# Interface swaps in a nanobody against a TIGR00156 family protein

The starting design was a 126-residue nanobody (VHH), modelled against the strands and loops of a TIGR00156 family protein from Pseudomonadota. All structures and binding changes described here were computed, not measured.

Target sequence: MTTRRNFLIMSALAFAASPALAQFTGPSEQGAQSSVQDALDARIGAYMTLEGYITHHLREDYYRFTDGMNEIRVEIPQNVFAGRPIGPNDRVRLRVEVDRGLIGRYLWVEALEIL

Starting design: EVQLVESGGGLVQPGGSLRLSCAASGRTLDNYVMAWYRQAPGKGRELVAGIERGGFLVYADSVKGRFTISRDNAKNTLYLQMNSLRPEDTAVYYCAAFLTARYARDLGVPPDDYYWGQGTLVTVSS

The predicted pose of the binder on its target:
């Protein structure tokens, strides 16, 4: 019962913080990701992972993000960039919290991985 | 536990000015997102202007350059200065306040609390 599940437990969505995935090269059960539409429908405070592109800087720490189907505003603190140059053609994976602003939902970015 | 009371609405001719006030009580609103919304007859409620986290100001395109939002934290009051008023600005204006999920978590309160005032009517007519 425990052995197969134990191998899969380390497949959590926190890719940058999952060193066990760096050793295993086979298939992973982790990585179910949400769409921007899922984020638009989710409750405030929900956490999820999205893949796509940061297309525009809007103002301060706010950017526009797309998964190719929909767009949403994201807040990306400078420490999450961690000095990495990221442009609109770099595919990224974002771990986010769904939050609300005056002009609709937006996503607060906890972690950013360049793919 | 937060109460919002709007004032300053009334009848004004096109081109005139009004200043709306929203007095808050129950707690200080330093961490709140605060905004003015309006609802014209037969229409949905729409954002007019707001102050986001960090002091960032948001205005609807239809009011940019004519309306100015401001906040006085010492008086726990939000203001809307409305200049160059037009008949299409006629609506009930509502003050709103809410916490973002981040601040709600820091304060130990539910993130879905949204406080509304009862509204103040602005009529722009000849």
């Amino acid at each position: 019962m425990t052995t197969r599940r134990n191998f899969l437990i380390m497949s959590a969505l926190a890719f940058a913080a999952s060193p066990a995935l760096a050793q295993f090269t086979g298939p992973s059960e982790q990585g179910a990701q949400s769409s921007v539409q899922d984020a638009l429908d989710a409750r405030i405070g929900a956490y999820m992972t999205l893949e796509g592109y940061i297309t525009h800087h809007l103002r301060e720490d706010y950017y526009r993000f797309t998964d190719g189907m929909n767009e949403i505003r994201v807040e990306i603190p400078q420490n999450v960039f961690a000095g990495r140059p990221i442009g609109p053609n770099d595919r990224v994976r974002l771990r986010v919290e769904v939050d609300r602003g005056l002009i609709g939902r937006y996503l607060w970015v906890e972690a950013l991985e360049i793919l | 536990e937060v109460q919002l009371v709007e004032s300053g609405g009334g009848l004004v001719q096109p081109g005139g000015s009004l200043r709306l006030s929203c007095a808050a009580s129950g707690r200080t609103l330093d961490n709140y997102v605060m905004a003015w919304y309006r609802q014209a007859p037969g229409k949905g409620r729409e954002l007019v202007a707001g102050i986001e986290r960090g002091g960032f100001l948001v205005y609807a395109d239809s009011v940019k350059g004519r309306f100015t939002i401001s906040r006085d934290n010492a008086k726990n009051t939000l203001y809307l200065q409305m200049n160059s008023l037009r008949p299409e600005d006629t609506a009930v204006y509502y003050c709103a306040a809410f916490l973002t999920a981040r601040y709600a978590r820091d304060l130990g309160v539910p993130p879905d609390d949204y406080y509304w005032g009862q509204g103040t009517l602005v009529t722009v007519s000849s």

Numbering is sequential along each chain, not an antibody scheme. The binder's Val33, Leu47, Glu52, Val58 and Phe98 gathered around target loop residue Leu102. In CDR2, Glu52 and Arg53 formed salt bridges with target Arg73 and Glu75, respectively. In CDR3, Arg102 lay against target Trp108, and Arg105 paired with target Glu97.

The best design so far, initially this one, served as the reference for each trial, and only improvements were carried forward.

## Trial 1: F56M

F56M was flagged as probably indistinguishable from the reference in predicted binding. Methionine rested against target Arg59 as the CDR2 phenylalanine had, suggesting that this contact did not require a ring.

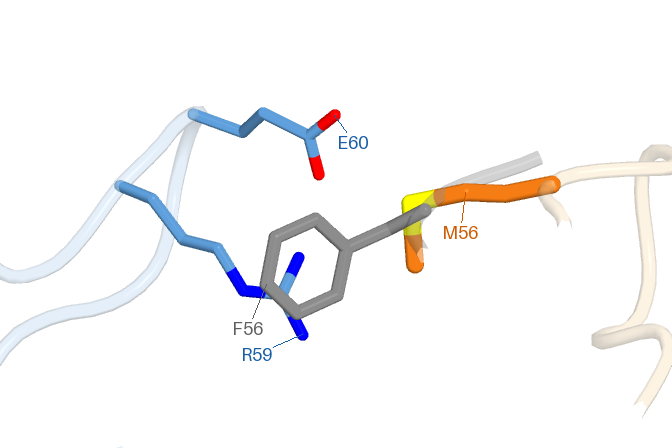
F56M near target Arg59 and Glu60, with the old side chain gray, the new one orange and target residues blue. Each close-up shows one of several predicted models, with close polar atoms joined by dashes; some don't hold up in repeat predictions, and the text doesn't count them.

## Trial 2: G50L

According to the prediction, the G50L variant bound worse than the reference. Gly50 in CDR2 had only grazed target Leu102, and the variant could not be placed reliably. Leucine may have crowded the space that received the target loop.

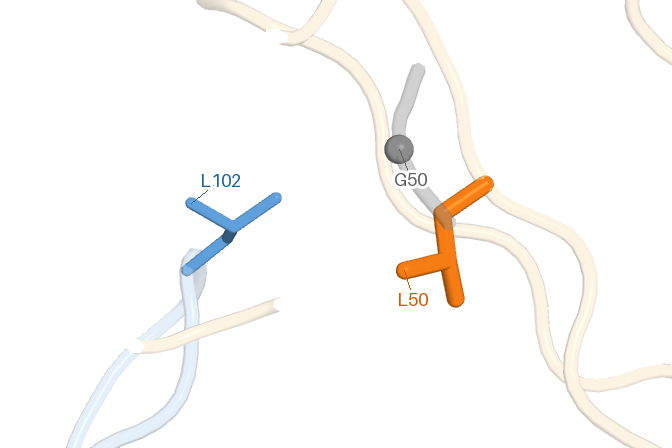
G50L beside target Leu102.

## Trial 3: R53Y

Next to the reference, the R53Y variant was predicted to bind about equally well. This CDR2 position traded its salt bridge with target Glu75 for a backbone hydrogen bond to target Tyr62. Binder Arg102 took over the pairing with Glu75 and binder Tyr114 met target Arg100, possibly compensating.

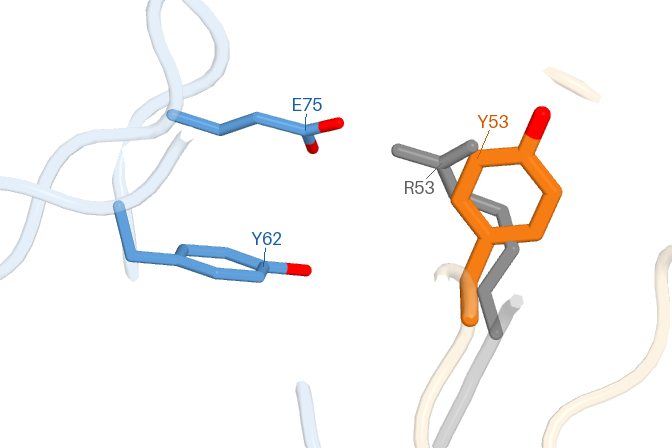
R53Y with target Tyr62 and Glu75.

## Trial 4: L99T

Introduced into the reference, L99T produced no net change in computed binding. Leu99 in CDR3 had hydrogen-bonded through its backbone to target Arg100, which threonine only brushed. That bond appeared dispensable.

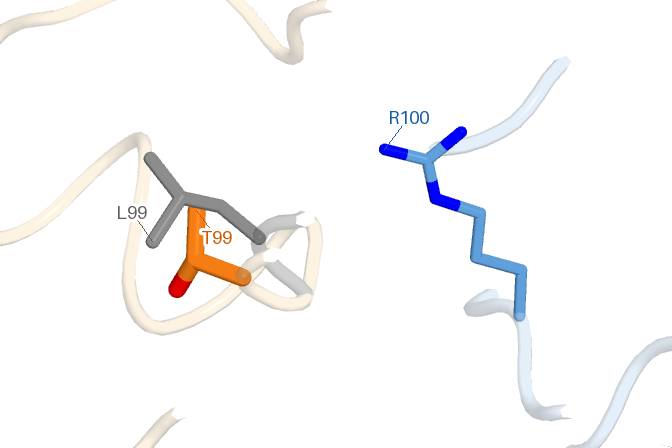
L99T near target Arg100.

## Trial 5: F98I

Predicted binding after F98I was on par with that of the reference. The CDR3 ring had leaned on target Arg100 and Leu102, whereas the smaller isoleucine scarcely reached Leu102. The lost packing carried no evident cost.

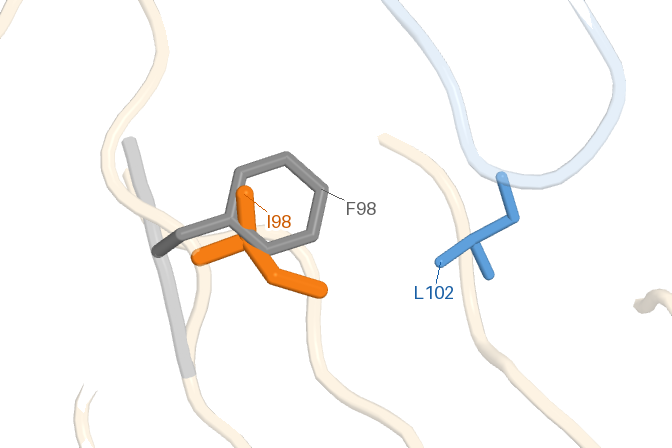
F98I near target Leu102, with the old binder laid onto the new pose.

## Trial 6: F98N

F98N registered as probably no different from the reference in modelled binding. The polar asparagine gave up the ring's packing and found no lasting partner. New hydrogen bonds, from the binder's Gly54 backbone to target Arg59 and from binder Thr100 to target Asp99, may have offset this.

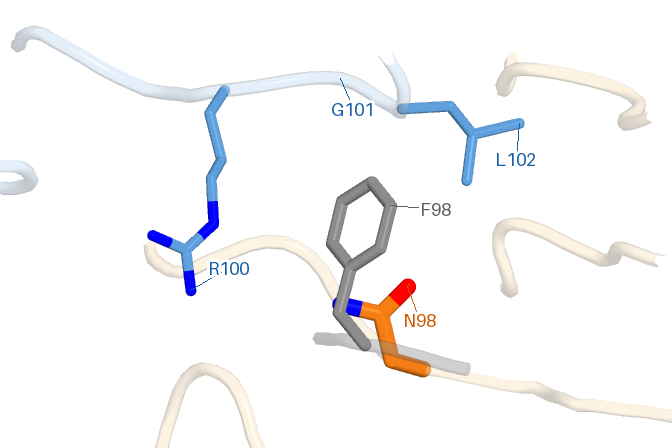
F98N with target Arg100, Gly101 and Leu102.

## Trial 7: R105N

The prediction had the R105N variant binding much like the reference. Shortening this CDR3 side chain removed a salt bridge with target Glu97 and a hydrogen bond to target Tyr47, while binder Phe56 gained contact with target Glu60. These contacts did not explain the tolerance.

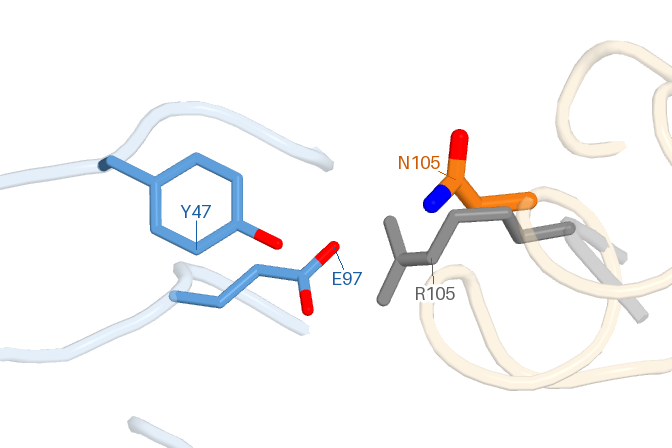
R105N with target Tyr47 and Glu97.

## Trial 8: R102K

Beside the reference, the R102K variant was expected to bind about as well. Lysine preserved the CDR3 packing against target Trp108 and added a backbone hydrogen bond to target Asp99. Either long, positive side chain seemed to suit the aromatic surface.

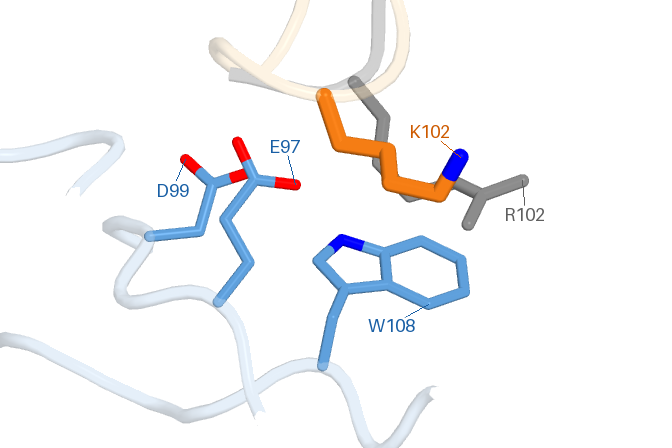
R102K with target Glu97, Asp99 and Trp108.

## Trial 9: R53H + F98Q

Together, R53H + F98Q left predicted binding essentially unchanged. Binder His53 replaced the salt bridge to target Glu75 with a backbone hydrogen bond to target Tyr62. Binder Gln98 still met target Arg100 but lost Leu102. Elsewhere, binder Ala101 and Pro111 gained packing against target Asp99 and Ile44, respectively.

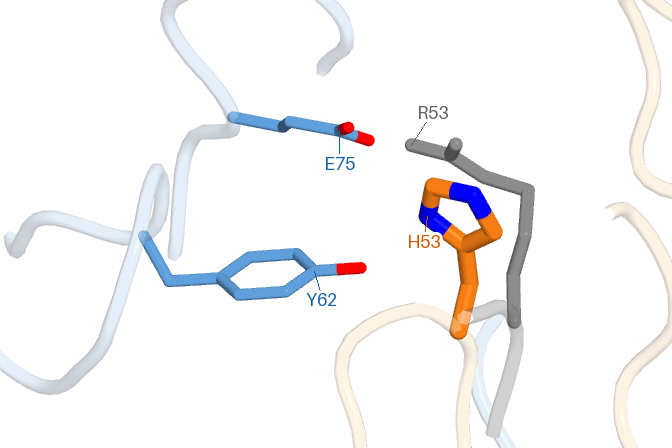
R53H with target Tyr62 and Glu75.

## Trial 10: R53H

Predicted binding after R53H alone was better than that of the reference, and the swap was kept. Histidine lost the salt bridge to target Glu75 and only skimmed target Tyr62, so the contacts did not explain the gain. Tyrosine had brought no such benefit, and the previous trial suggested that F98Q could cancel it.

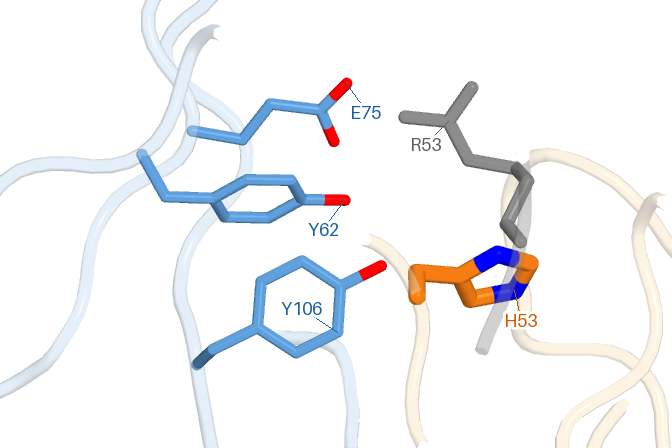
R53H with target Tyr62, Glu75 and Tyr106.

## Trial 11: R105K + P111N

R105K + P111N was flagged as probably level with the new reference in computed binding. In CDR3, Lys105 conserved the charge and the salt bridge with target Glu97. Asn111 made a backbone hydrogen bond to target Arg100, where the reference's proline had no stable contact, and binder His53 settled against target Tyr62. The additions brought no evident advantage.

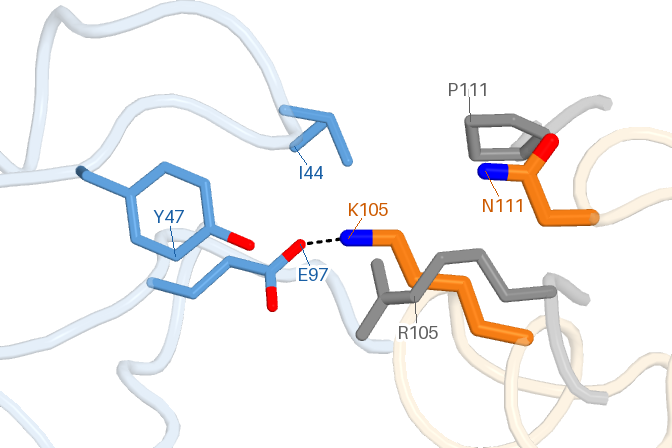
R105K + P111N with target Ile44, Tyr47 and Glu97.

## Trial 12: G55D + A101K

According to the prediction, the G55D + A101K variant bound no differently from the reference. Lys101 in CDR3 kept alanine's backbone hydrogen bond to target Asp99 and reached target Gly45. Asp55 in CDR2 turned a faint contact with target Arg59 into a backbone hydrogen bond, but sat near target Glu60. Repulsion between the two acids may have masked a benefit.

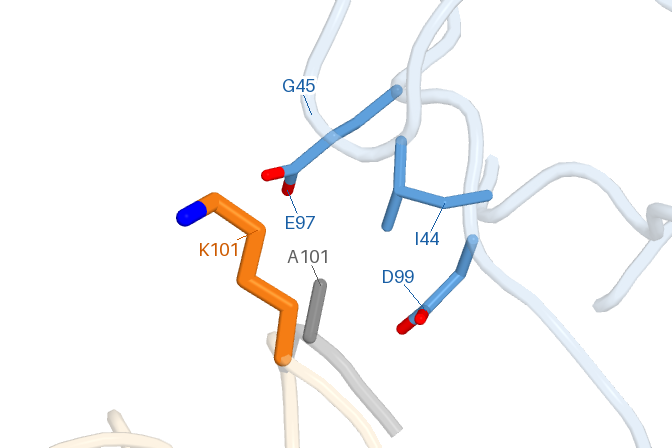
A101K with target Ile44, Gly45, Glu97 and Asp99.

## Trial 13: A101R

Introduced into the reference, A101R produced a gain in predicted binding and was carried forward. Arginine retained the backbone bond to target Asp99, lay along target Ile44, Gly45 and Asp99, and formed a salt bridge with target Glu97. Its length and broad charged tip probably suited this acidic patch, where lysine had made no salt bridge. Binder Leu47 also met target Ile103, and binder Thr100 hydrogen-bonded to target Tyr106.

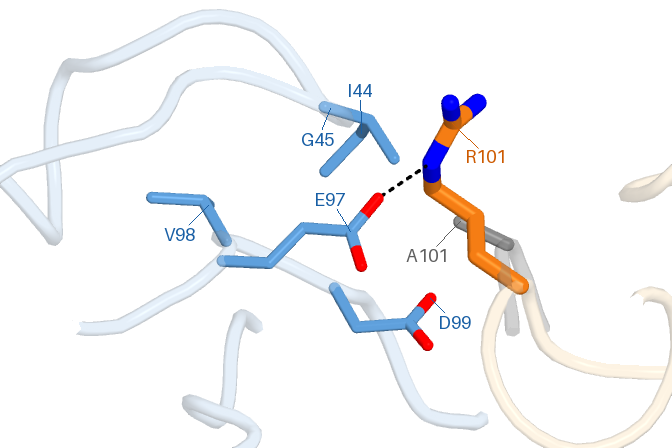
A101R with target Ile44, Gly45, Glu97, Val98 and Asp99.

## Trial 14: T28S + G54N

Modelled binding after T28S + G54N surpassed that of the reference, and both swaps were kept. Position 28 in CDR1 had no persistent contact before or after. In CDR2, Asn54 exchanged glycine's backbone bond to target Arg59 for packing against target Tyr62 and a hydrogen bond to target Glu75.

Binder Glu52 and His53 gained hydrogen bonds to those same two residues, respectively. Binder Glu52 lost its salt bridge, binder Leu47 its contact with target Ile103, and binder Gly55 a backbone bond to target Arg59. The rearranged polar network plausibly helped, though neither swap was tested alone.

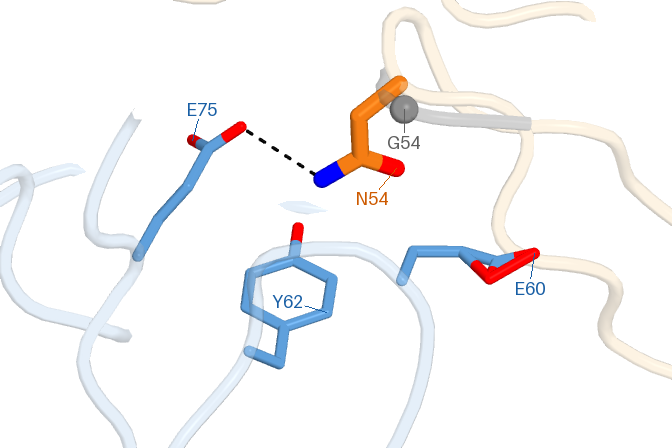
G54N with target Glu60, Tyr62 and Glu75, the old binder laid onto the new pose.

## Trial 15: G50A + L57F

G50A + L57F was predicted to bind far worse than the reference. The original CDR2 residues had lightly touched target Leu102 and Arg59, respectively, and the variant had no dependable placement. Crowding at binder position 50 would fit the G50L result too, but the added ring could also have contributed.

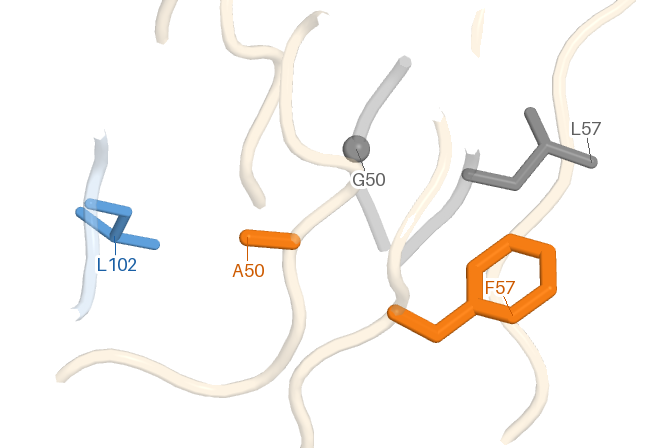
G50A + L57F with target Leu102.

## Trial 16: Y32V + V33T + Y114D

Y32V + V33T + Y114D was flagged as probably tighter in the prediction and became the reference. In CDR1, position 32 still lacked a steady partner, and Thr33 met target Leu102 as the similarly shaped valine had. In CDR3, Asp114 formed a salt bridge with target Arg100, where tyrosine had held no contact.

Binder Glu52 regained its bridge to target Arg73, binder Arg102 paired with target Glu75, and binder Arg101 pressed against target Glu97. Binder Phe98 lost contact with target Gly101, and Arg102 a backbone bond to target Asp99. Better charge pairing may explain the gain, but no swap was isolated.

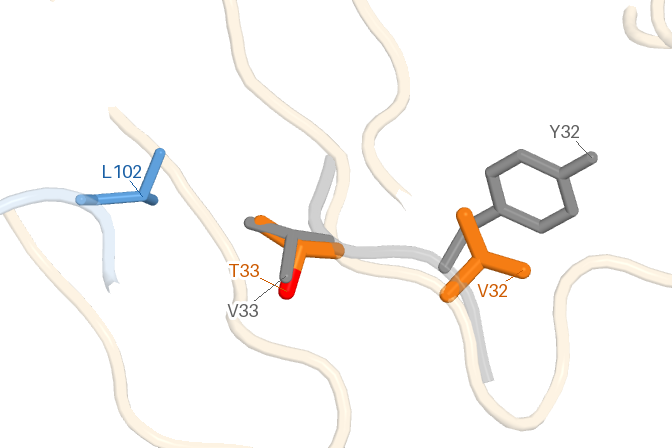
Y32V + V33T with target Leu102.

## Trial 17: E52R + R102D

According to the prediction, the E52R + R102D variant bound far worse than the reference, and its position on the target was uncertain. Binder Glu52 had engaged target Tyr62, Arg73, Gly101 and Leu102, while binder Arg102 had met target Glu75 and Trp108. Reversing both charges likely turned two salt bridges into repulsions, though each swap's share was unknown.

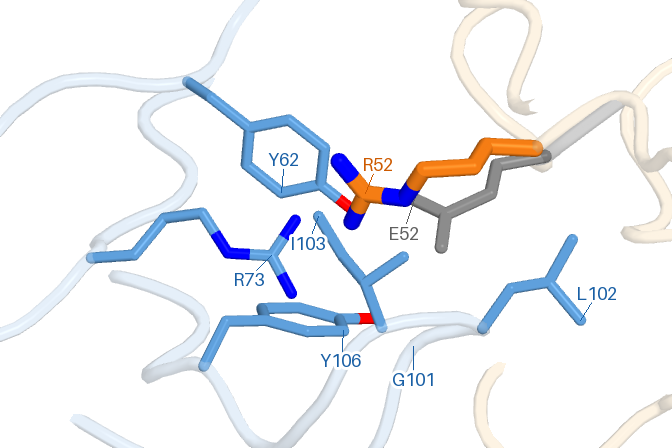
E52R with target Tyr62, Arg73, Gly101, Leu102, Ile103 and Tyr106, the variant laid onto the earlier design's pose.

## The final design

The best design came from trial 16 and carried T28S + Y32V + V33T + R53H + G54N + A101R + Y114D. It was predicted to bind far better than the start, with a confidently modelled interface.

Final sequence: EVQLVESGGGLVQPGGSLRLSCAASGRSLDNVTMAWYRQAPGKGRELVAGIEHNGFLVYADSVKGRFTISRDNAKNTLYLQMNSLRPEDTAVYYCAAFLTRRYARDLGVPPDDDYWGQGTLVTVSS

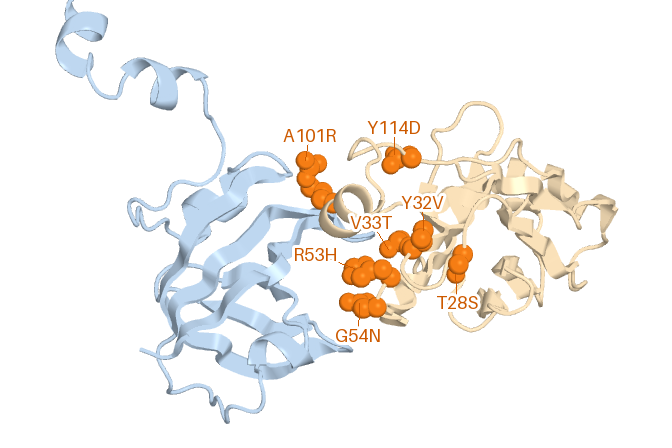
The final complex, with the target pale blue, the binder pale orange and side chains that differ from the start as orange spheres.

## What this target wants from a binder

The predictions favored a mostly nonpolar cradle for target Leu102, formed by binder Thr33, Ala35, Val58 and Phe98. Around it they favored complementary charges: binder acids at 52 and 114 facing target Arg73 and Arg100, and binder arginines at 101 and 102 facing target Glu97 and Glu75. Binder His53 and Asn54 supplied compact hydrogen-bonding groups for target Glu75.

Binder positions 56, 98, 99 and 105 tolerated the single swaps tried, and 102 accepted lysine. The predictions argued against enlarging binder Gly50, alone or alongside L57F, and against reversing the charges at binder positions 52 and 102 together.